Interviewer: What is the target, and where does the binder sit?

Designer: It is the UPF0336 protein Rv0504c, from Actinomycetota. The site spans helices, a strand and nearby loops, and an 83-residue minibinder meets it mainly with its own strands. Every structure and binding outcome here is computed, with nothing measured.

Interviewer: The target sequence is: MTVPEEAQTLIGKHYRAPDHFLVGREKIREFAVAVKDDHPTHYSEPDAAAAGYPALVAPLTFLAIAGRRVQLEIFTKFNIPINIARVFHRDQKFRFHRPILANDKLYFDTYLDSVIESHGTVLAEIRSEVTDAEGKPVVTSVVTMLGEAAHHEADADATVAAIASI

The starting binder is: ERLLDVRIPESRDLDRDGPGASTPLIVIDYLIVFFRIPNPDDPDEPLLRVVAVDMRTMRTLDEVEAPLSELAGRVVRFRVPAN

In silico complex, binder last:
């Protein structure tokens, strides 16, 4: 296992997204339907209140939506040498300090913790520390990404632009 | 349409997050969500629900639900839109 030369200077790098994600109640409902999560706290403020929450509760996997823009941006921000047209999340772990709620403003600080290349494949470990408008922790996300090393693809910049446009 | 092969994590990897937890798998265009569901008819045979979602449209593309013992470590094939 080797660390690519370009990535060696990036390990430990930090990216603070300049904008926040505002958690919309209708986005929570739309996502819950799409992932087939029928828990009442995602759909009903009275049910959320009965469970002790002041607003709709986002499904535990909701960060997949809220963090998607940042996940796309880090490929260019960190210059990770990976073919992003065929990138997979190998593993994703969340540590919740509290649930995500409707009307939360989520702020993302993202770190490149590890980059390893083996057999033409790059494995990257990316950590996001997500905070609210008061700076309090909400969730820690650790994503492990796997993909082909970018030195085999001539159109890496074009691929990043295409992915970002969605 | 095209086919997307998804490797289901080993049972021990799914258990790291505890009962009922979901561990999402994100492919750039698709979200794959795993739900470990208690089986009310057989507590020794938990169920795994796997849901494929189109990240651009927020629509469910496909889903599979079966005993965890039958899915863990296997490759499951989903039909997804061609891009």
């Amino acid at each position: 296992m080797t660390v690519p030369e370009e990535a060696q200077t990036l390990i430990g790098k930090h990216y603070r997204a300049p904008d926040h994600f505002l958690v919309g109640r209708e986005k929570i409902r739309e996502f819950a339907v799409a992932v087939k999560d029928d828990h009442p706290t995602h759909y009903s403020e009275p049910d959320a209140a009965a469970a002790g929450y002041p607003a709709l509760v986002a499904p535990l996997t909701f960060l997949a939506i809220a963090g998607r823009r940042v996940q796309l941006e880090i490929f260019t921000k960190f210059n990770i040498p990976i073919n992003i047209a065929r990138v997979f999340h190998r593993d994703q772990k969340f540590r919740f300090h509290r649930p995500i709620l409707a009307n939360d403003k989520l702020y993302f600080d993202t770190y490149l913790d590890s980059v390893i290349e083996s057999h033409g494949t790059v494995l990257a470990e990316i950590r996001s520390e997500v905070t609210d408008a008061e700076g309090k922790p909400v969730v820690t996300s650790v994503v492990t990404m796997l993909g082909e090393a970018a030195h085999h693809e001539a159109d890496a910049d074009a691929t990043v632009a295409a992915i970002a446009s969605i | 349409e095209r086919l997307l092969d998804v490797r289901i994590p080993e049972s021990r990897d799914l258990d790291r997050d505890g009962p009922g937890a979901s561990t999402p798998l994100i492919v750039i265009d698709y979200l794959i969500v795993f739900f470990r569901i208690p089986n009310p008819d057989d507590p020794d045979e938990p169920l795994l629900r796997v849901v494929a979602v189109d990240m651009r449209t927020m629509r469910t593309l496909d889903e599979v639900e079966a005993p965890l013992s039958e899915l863990a470590g296997r490759v499951v094939r989903f039909r997804v839109p061609a891009n």

Each round builds on the best design so far. What does M58→W do?

Designer: It is expected to give a weaker binder, so it is dropped. The binder's M58 nestles against target E30, F31, A34 and I65, whereas the tryptophan version cannot be placed reliably. The rigid ring may be too big for a spot that suits flexible methionine.

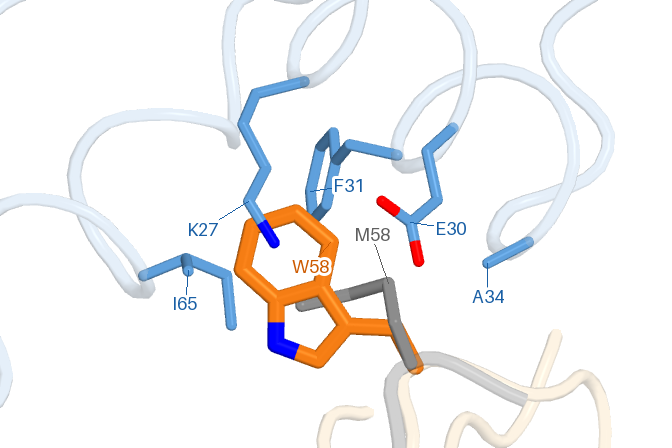
M58→W, with the old side chain in gray, the new one in orange, and target K27, E30, F31, A34 and I65 in blue. In every panel, a dashed line is a polar contact in that particular model; some don't hold up in repeat predictions, and the text doesn't count them.

Interviewer: What about L25→Y together with V33→Y?

Designer: The prediction is a weaker binder, and neither is kept. Position 25 still touches target H89. Position 33 adds target T61 to its contact with V35, but the binder's neighboring F35 loses target V35 and D37. That suggests crowding, though this round cannot separate the two mutations.

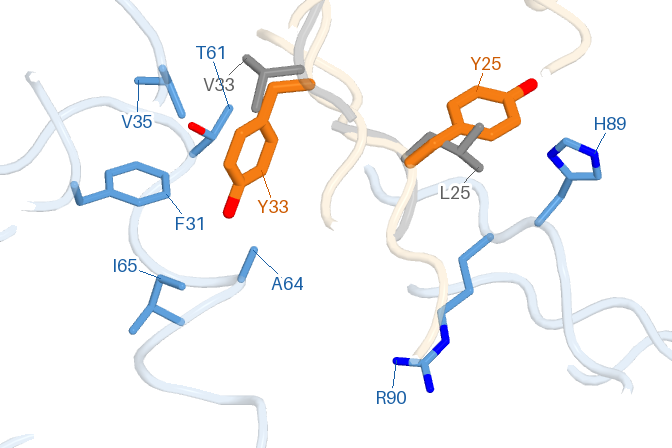
L25→Y and V33→Y, with target residues including V35, T61 and H89.

Interviewer: And F35→R, on the binder's third strand?

Designer: This is expected to be a stronger binder, and it becomes the best design so far. Phenylalanine lies against target V35 and D37. Arginine gives up the valine but forms a salt bridge with D37, and a positive charge probably suits that acidic loop better than an oily ring.

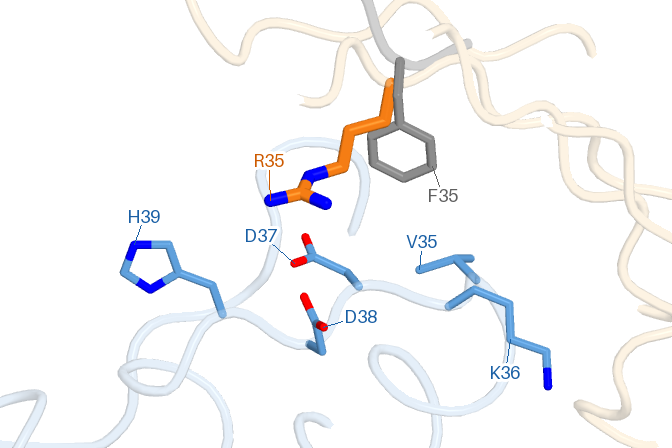
F35→R beside target V35, K36, D37, D38 and H39.

Interviewer: How does the loop mutation D29→Y fare?

Designer: Predicted binding is about the same, so D29 stays. Its salt bridge to target R68 is traded for a tyrosine contact with I166, and the binder shifts, bringing its P19 against target L60. The gains and the loss may cancel.

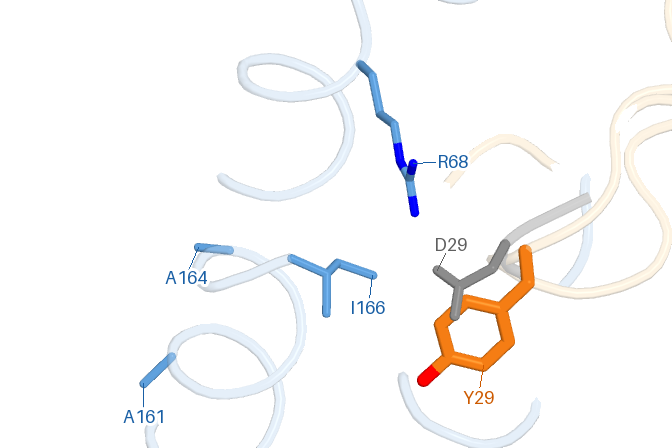
D29→Y with target R68, A161, A164 and I166.

Interviewer: What happens with E63→D, on the fifth strand?

Designer: The binder is expected to be about as strong, and E63 remains. Either acid rests against target K36, so the length seems to matter little. The pose moves and binder I26 meets target H89, with no evident benefit.

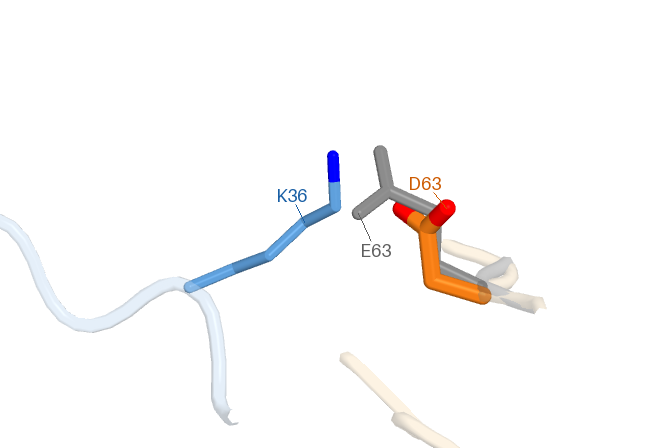
E63→D beside target K36.

Interviewer: Suppose A21→G and P24→H come together?

Designer: A stronger binder is expected, and both are carried forward. Loop position 21 has no lasting target contact either way. On the second strand, P24 touches target T61 and F94. Histidine keeps those, adds A64 and Q92, and hydrogen bonds to Q92 through both backbone and side chain. The pose also shifts, setting binder P19 against target L60 and F96, and binder D17 near the similarly charged target D91.

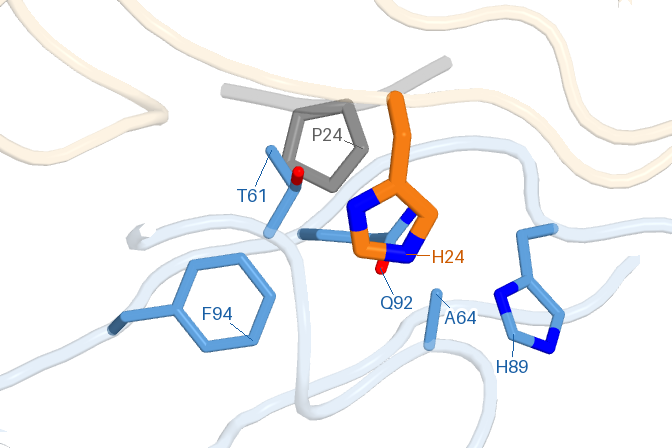
P24→H among target T61, A64, H89, Q92 and F94.

Interviewer: Then what does H24→P do, with G21 left in place?

Designer: It makes a weaker binder in the prediction, so H24 stays. Proline still touches target A64, Q92 and F94, but loses T61 and the hydrogen bonds. Binder P19 leaves target F96, and binder D17 moves away from target D91. This isolates a contribution from histidine, plausibly because proline has neither a backbone NH nor a polar side chain to offer Q92.

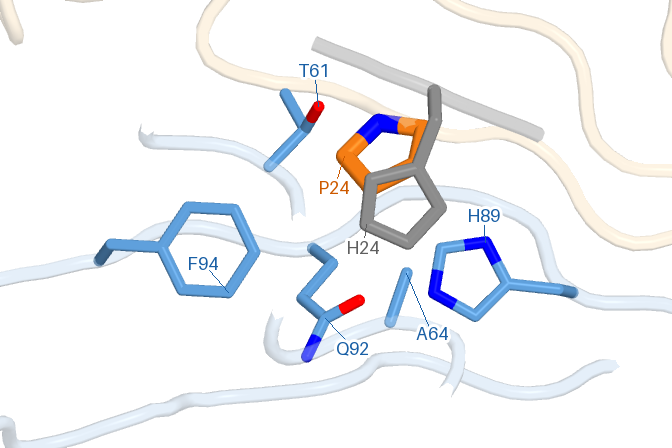
H24→P among target T61, A64, H89, Q92 and F94.

Interviewer: How does E63→D behave in this newer design?

Designer: Again no real change in binding is expected, and it is set aside. Both acids touch target K36. Elsewhere, binder R49 swaps its hydrogen bond to K36 for simple contact, binder R56 reaches target I166, and binder D29 loses its salt bridge to target R68.

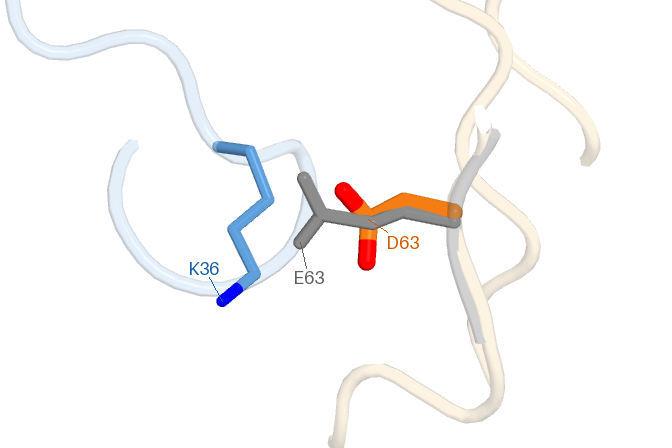
E63→D next to target K36.

Interviewer: What about I28→G, in the loop after the second strand?

Designer: That is expected to be a stronger binder, and G28 is adopted. Both residues hydrogen bond to target R68 through their backbone. The differences lie elsewhere: binder S22 meets target L60, binder T23 bonds to the backbone of target Q92, and binder R35 regains a salt bridge to D37 that had lapsed. Binder M58 loses target A34. Glycine's flexibility may let the adjoining strand settle.

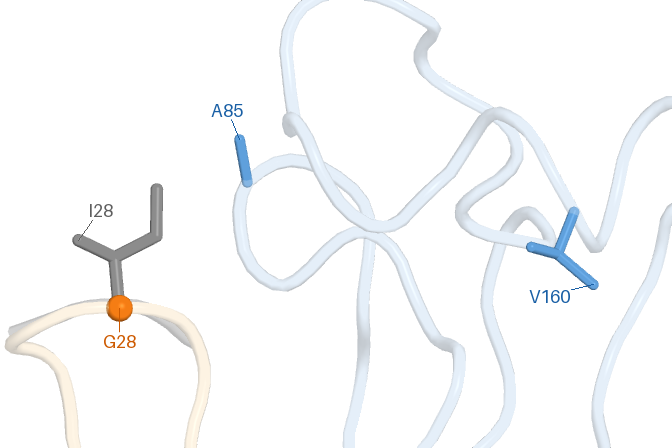
I28→G with target A85 and V160.

Interviewer: And D17→E, in the binder's first helix?

Designer: Expected strength is much the same, so it is not kept. D17 touches target K93 and shares a backbone hydrogen bond with F94, while glutamate only grazes target L60. Those aspartate contacts appear dispensable.

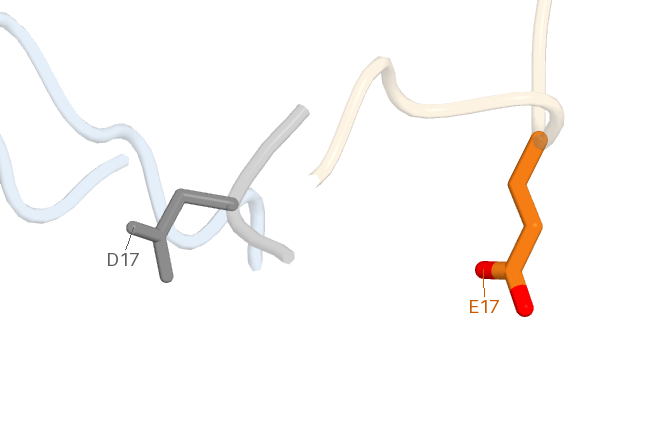
D17→E, with the old binder laid onto the new pose and no target residue close enough to draw.

Interviewer: What comes of V33→M, on the third strand?

Designer: A far weaker binder is predicted, and valine stays. Both side chains touch target V35 and T61, but the binder's second strand suffers: T23 loses its bond to target Q92, H24 loses target A64, and L25 loses target H89. The longer side chain may prop the interface apart.

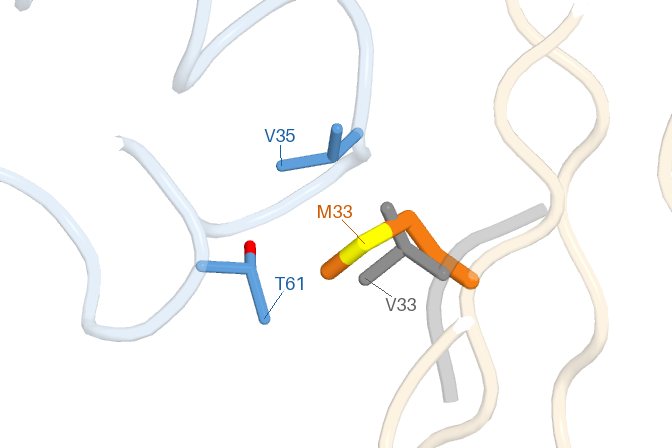
V33→M against target V35 and T61.

Interviewer: How about I26→L, on the second strand?

Designer: It is expected to bind about equally well, so I26 is retained. Isoleucine only brushes target A64, R68, Q71 and H89. Leucine makes a backbone hydrogen bond to H89, and binder M58 recovers target A34, but the added contacts bring no clear advantage.

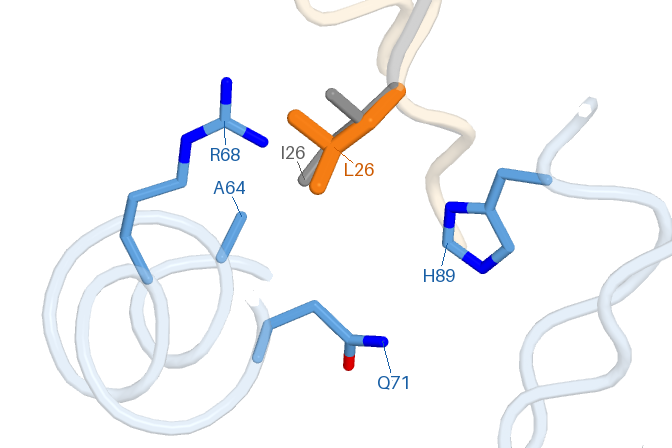
I26→L near target A64, R68, Q71 and H89.

Interviewer: What does D17→L do?

Designer: It is expected to make a stronger binder, and it joins the best design so far. Leucine gives up aspartate's contacts with target K93 and F94 and finds no steady replacement, so the contacts do not explain the gain. Removing a negative charge seen earlier near target D91 might help, which would fit glutamate making no difference.

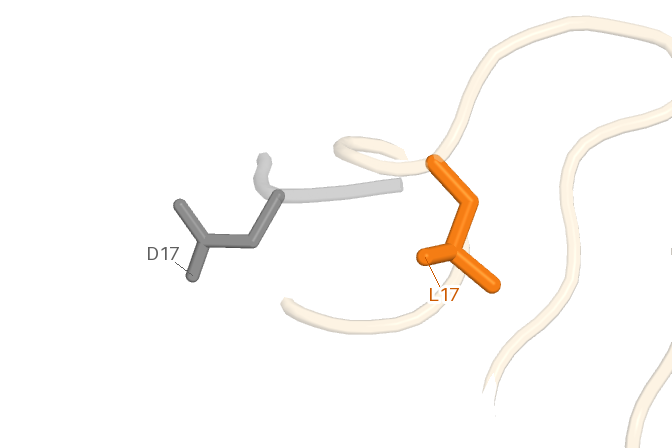
D17→L, with the old binder overlaid on the new pose and no target residue near enough to show.

Interviewer: And V33→F?

Designer: The result is expected to be a far weaker binder, and it is discarded. Valine here touches only target V35, and phenylalanine adds T61, while binder M58 gains target I65. But binder S22, T23 and L25 lose their links to target L60, Q92 and H89, respectively. As with methionine, and perhaps tyrosine, extra bulk seems to cost contacts elsewhere.

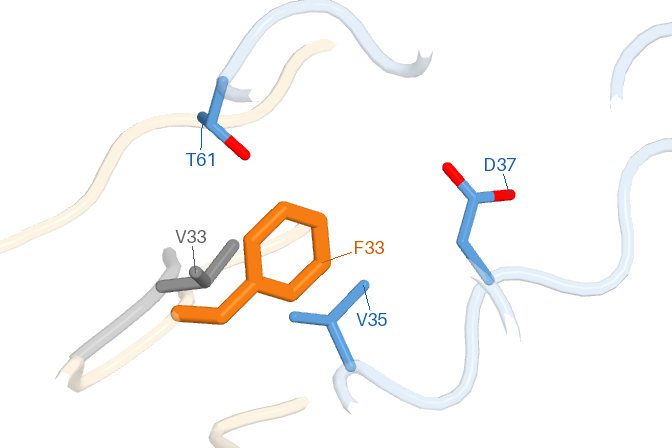
V33→F with target V35, D37 and T61.

Interviewer: What happens with M58→G, on the fifth strand?

Designer: Predicted binding is far weaker, so M58 stays. Methionine leans on target E30 and F31, whereas glycine scarcely reaches A34 and I65. Binder S22, T23 and L25 let go of target L60, Q92 and D91. New contacts from binder I26, L31 and R35 to target R90, I65 and D38 do not compensate. Taken with tryptophan, this suggests a space that needs filling but has limited room.

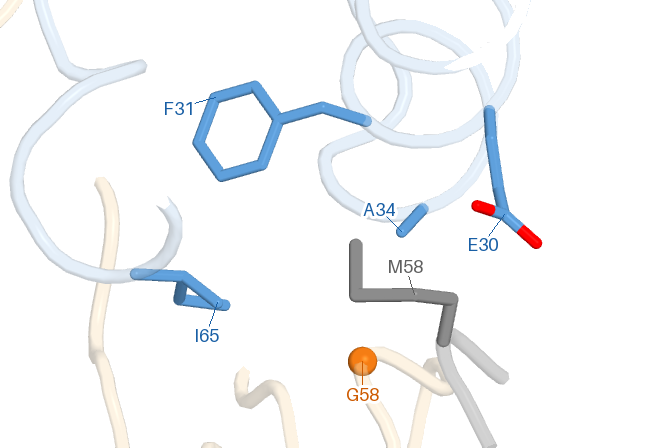
M58→G with target E30, F31, A34 and I65.

Interviewer: How does the loop mutation P19→R turn out?

Designer: The binder is expected to be neither stronger nor weaker, and P19 remains. Neither residue holds a steady target contact in this design, so the new charge probably has nothing to act on.

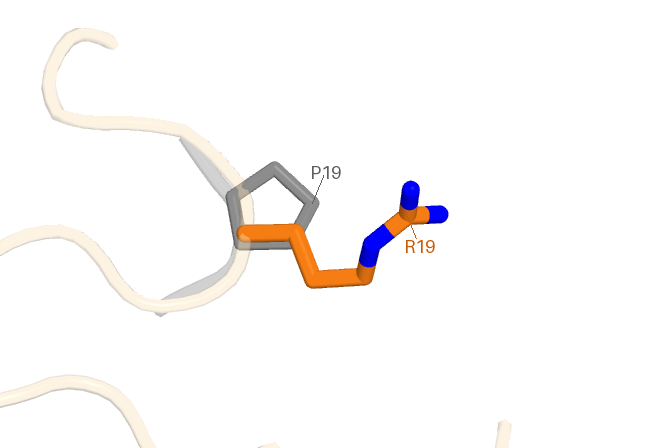
P19→R, with no target residue close enough to draw.

Interviewer: What about R49→W with T60→D, on the fourth and fifth strands?

Designer: Together they are expected to give a far weaker binder, and both are rejected. R49 hydrogen bonds to the backbone of target K36, and T60 to that of A34 while also touching K36. The replacements both touch K36, and aspartate forms a salt bridge with it, but the bonds to the backbone vanish. Binder S22, T23 and L25 also lose target L60, Q92 and D91, though binder M58 gains target I65. The lost hydrogen bonds may be the cause, but neither mutation can be blamed alone.

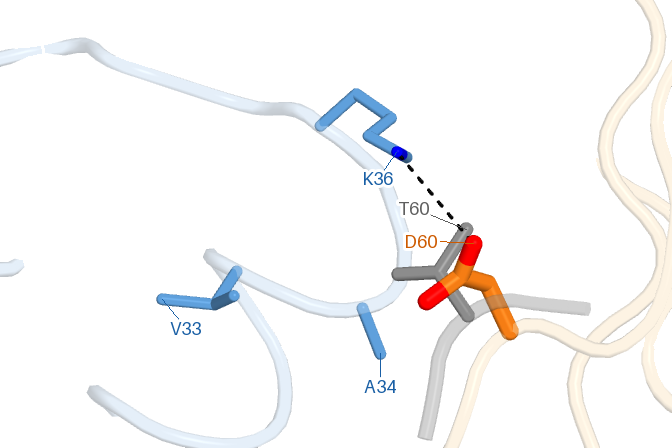
T60→D beside target V33, A34 and K36.

Interviewer: And G28→I, restoring the isoleucine?

Designer: Binding is predicted to stay about level, so G28 is kept. The backbone hydrogen bond to target R68 survives either way. Glycine's earlier advantage may therefore depend on the rest of the design, which now has L17, and it should not be read as a firm requirement.

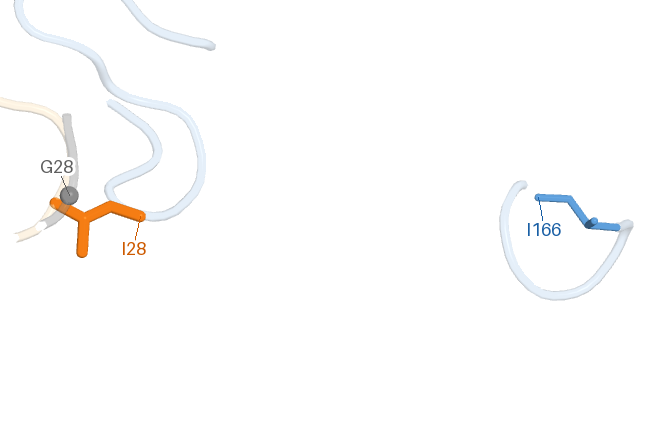
G28→I with target I166.

Interviewer: Which design comes out best overall?

Designer: The one carrying D17→L, A21→G, P24→H, I28→G and F35→R. It is expected to be a far stronger binder than the start, and its interface is predicted with confidence. Its sequence is: ERLLDVRIPESRDLDRLGPGGSTHLIVGDYLIVFRRIPNPDDPDEPLLRVVAVDMRTMRTLDEVEAPLSELAGRVVRFRVPAN

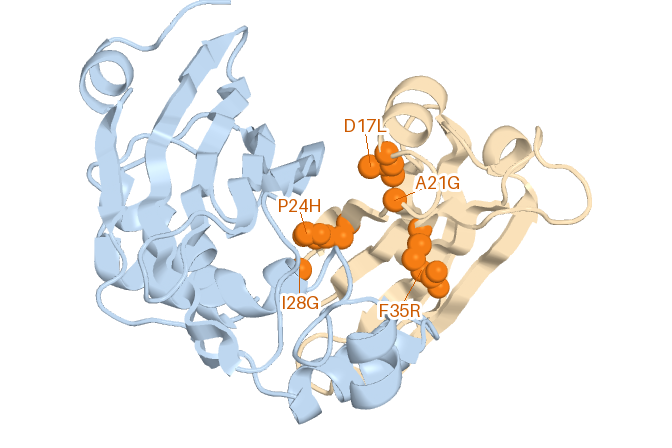
The whole final complex, with the target in pale blue, the binder in pale orange and the side chains that differ from the start as orange spheres.

Interviewer: So what does this target want from a binder?

Designer: The predictions favor a binder strand, S22 to I26, lying along target H89 to F94. Histidine suits position 24, where it both fits against the surface and hydrogen bonds to target Q92. Beside that strand, binder L31, V33, V51, V53 and M58 make a hydrophobic face over target F31, A34, V35 and A64, with small valine preferred at 33 and flexible methionine at 58. At the polar edge, they favor arginine at 35 facing target D37, and keeping the binder's R49 and T60, which bond to the target backbone.

Leucine is preferred to an acid at binder position 17, for uncertain reasons, and glycine at 28 helps in only one setting. Positions 19, 26, 29 and 63 tolerate the mutations tried. The predictions argue against proline at 24, extra bulk at 33, glycine or tryptophan at 58, and tryptophan at 49 paired with aspartate at 60.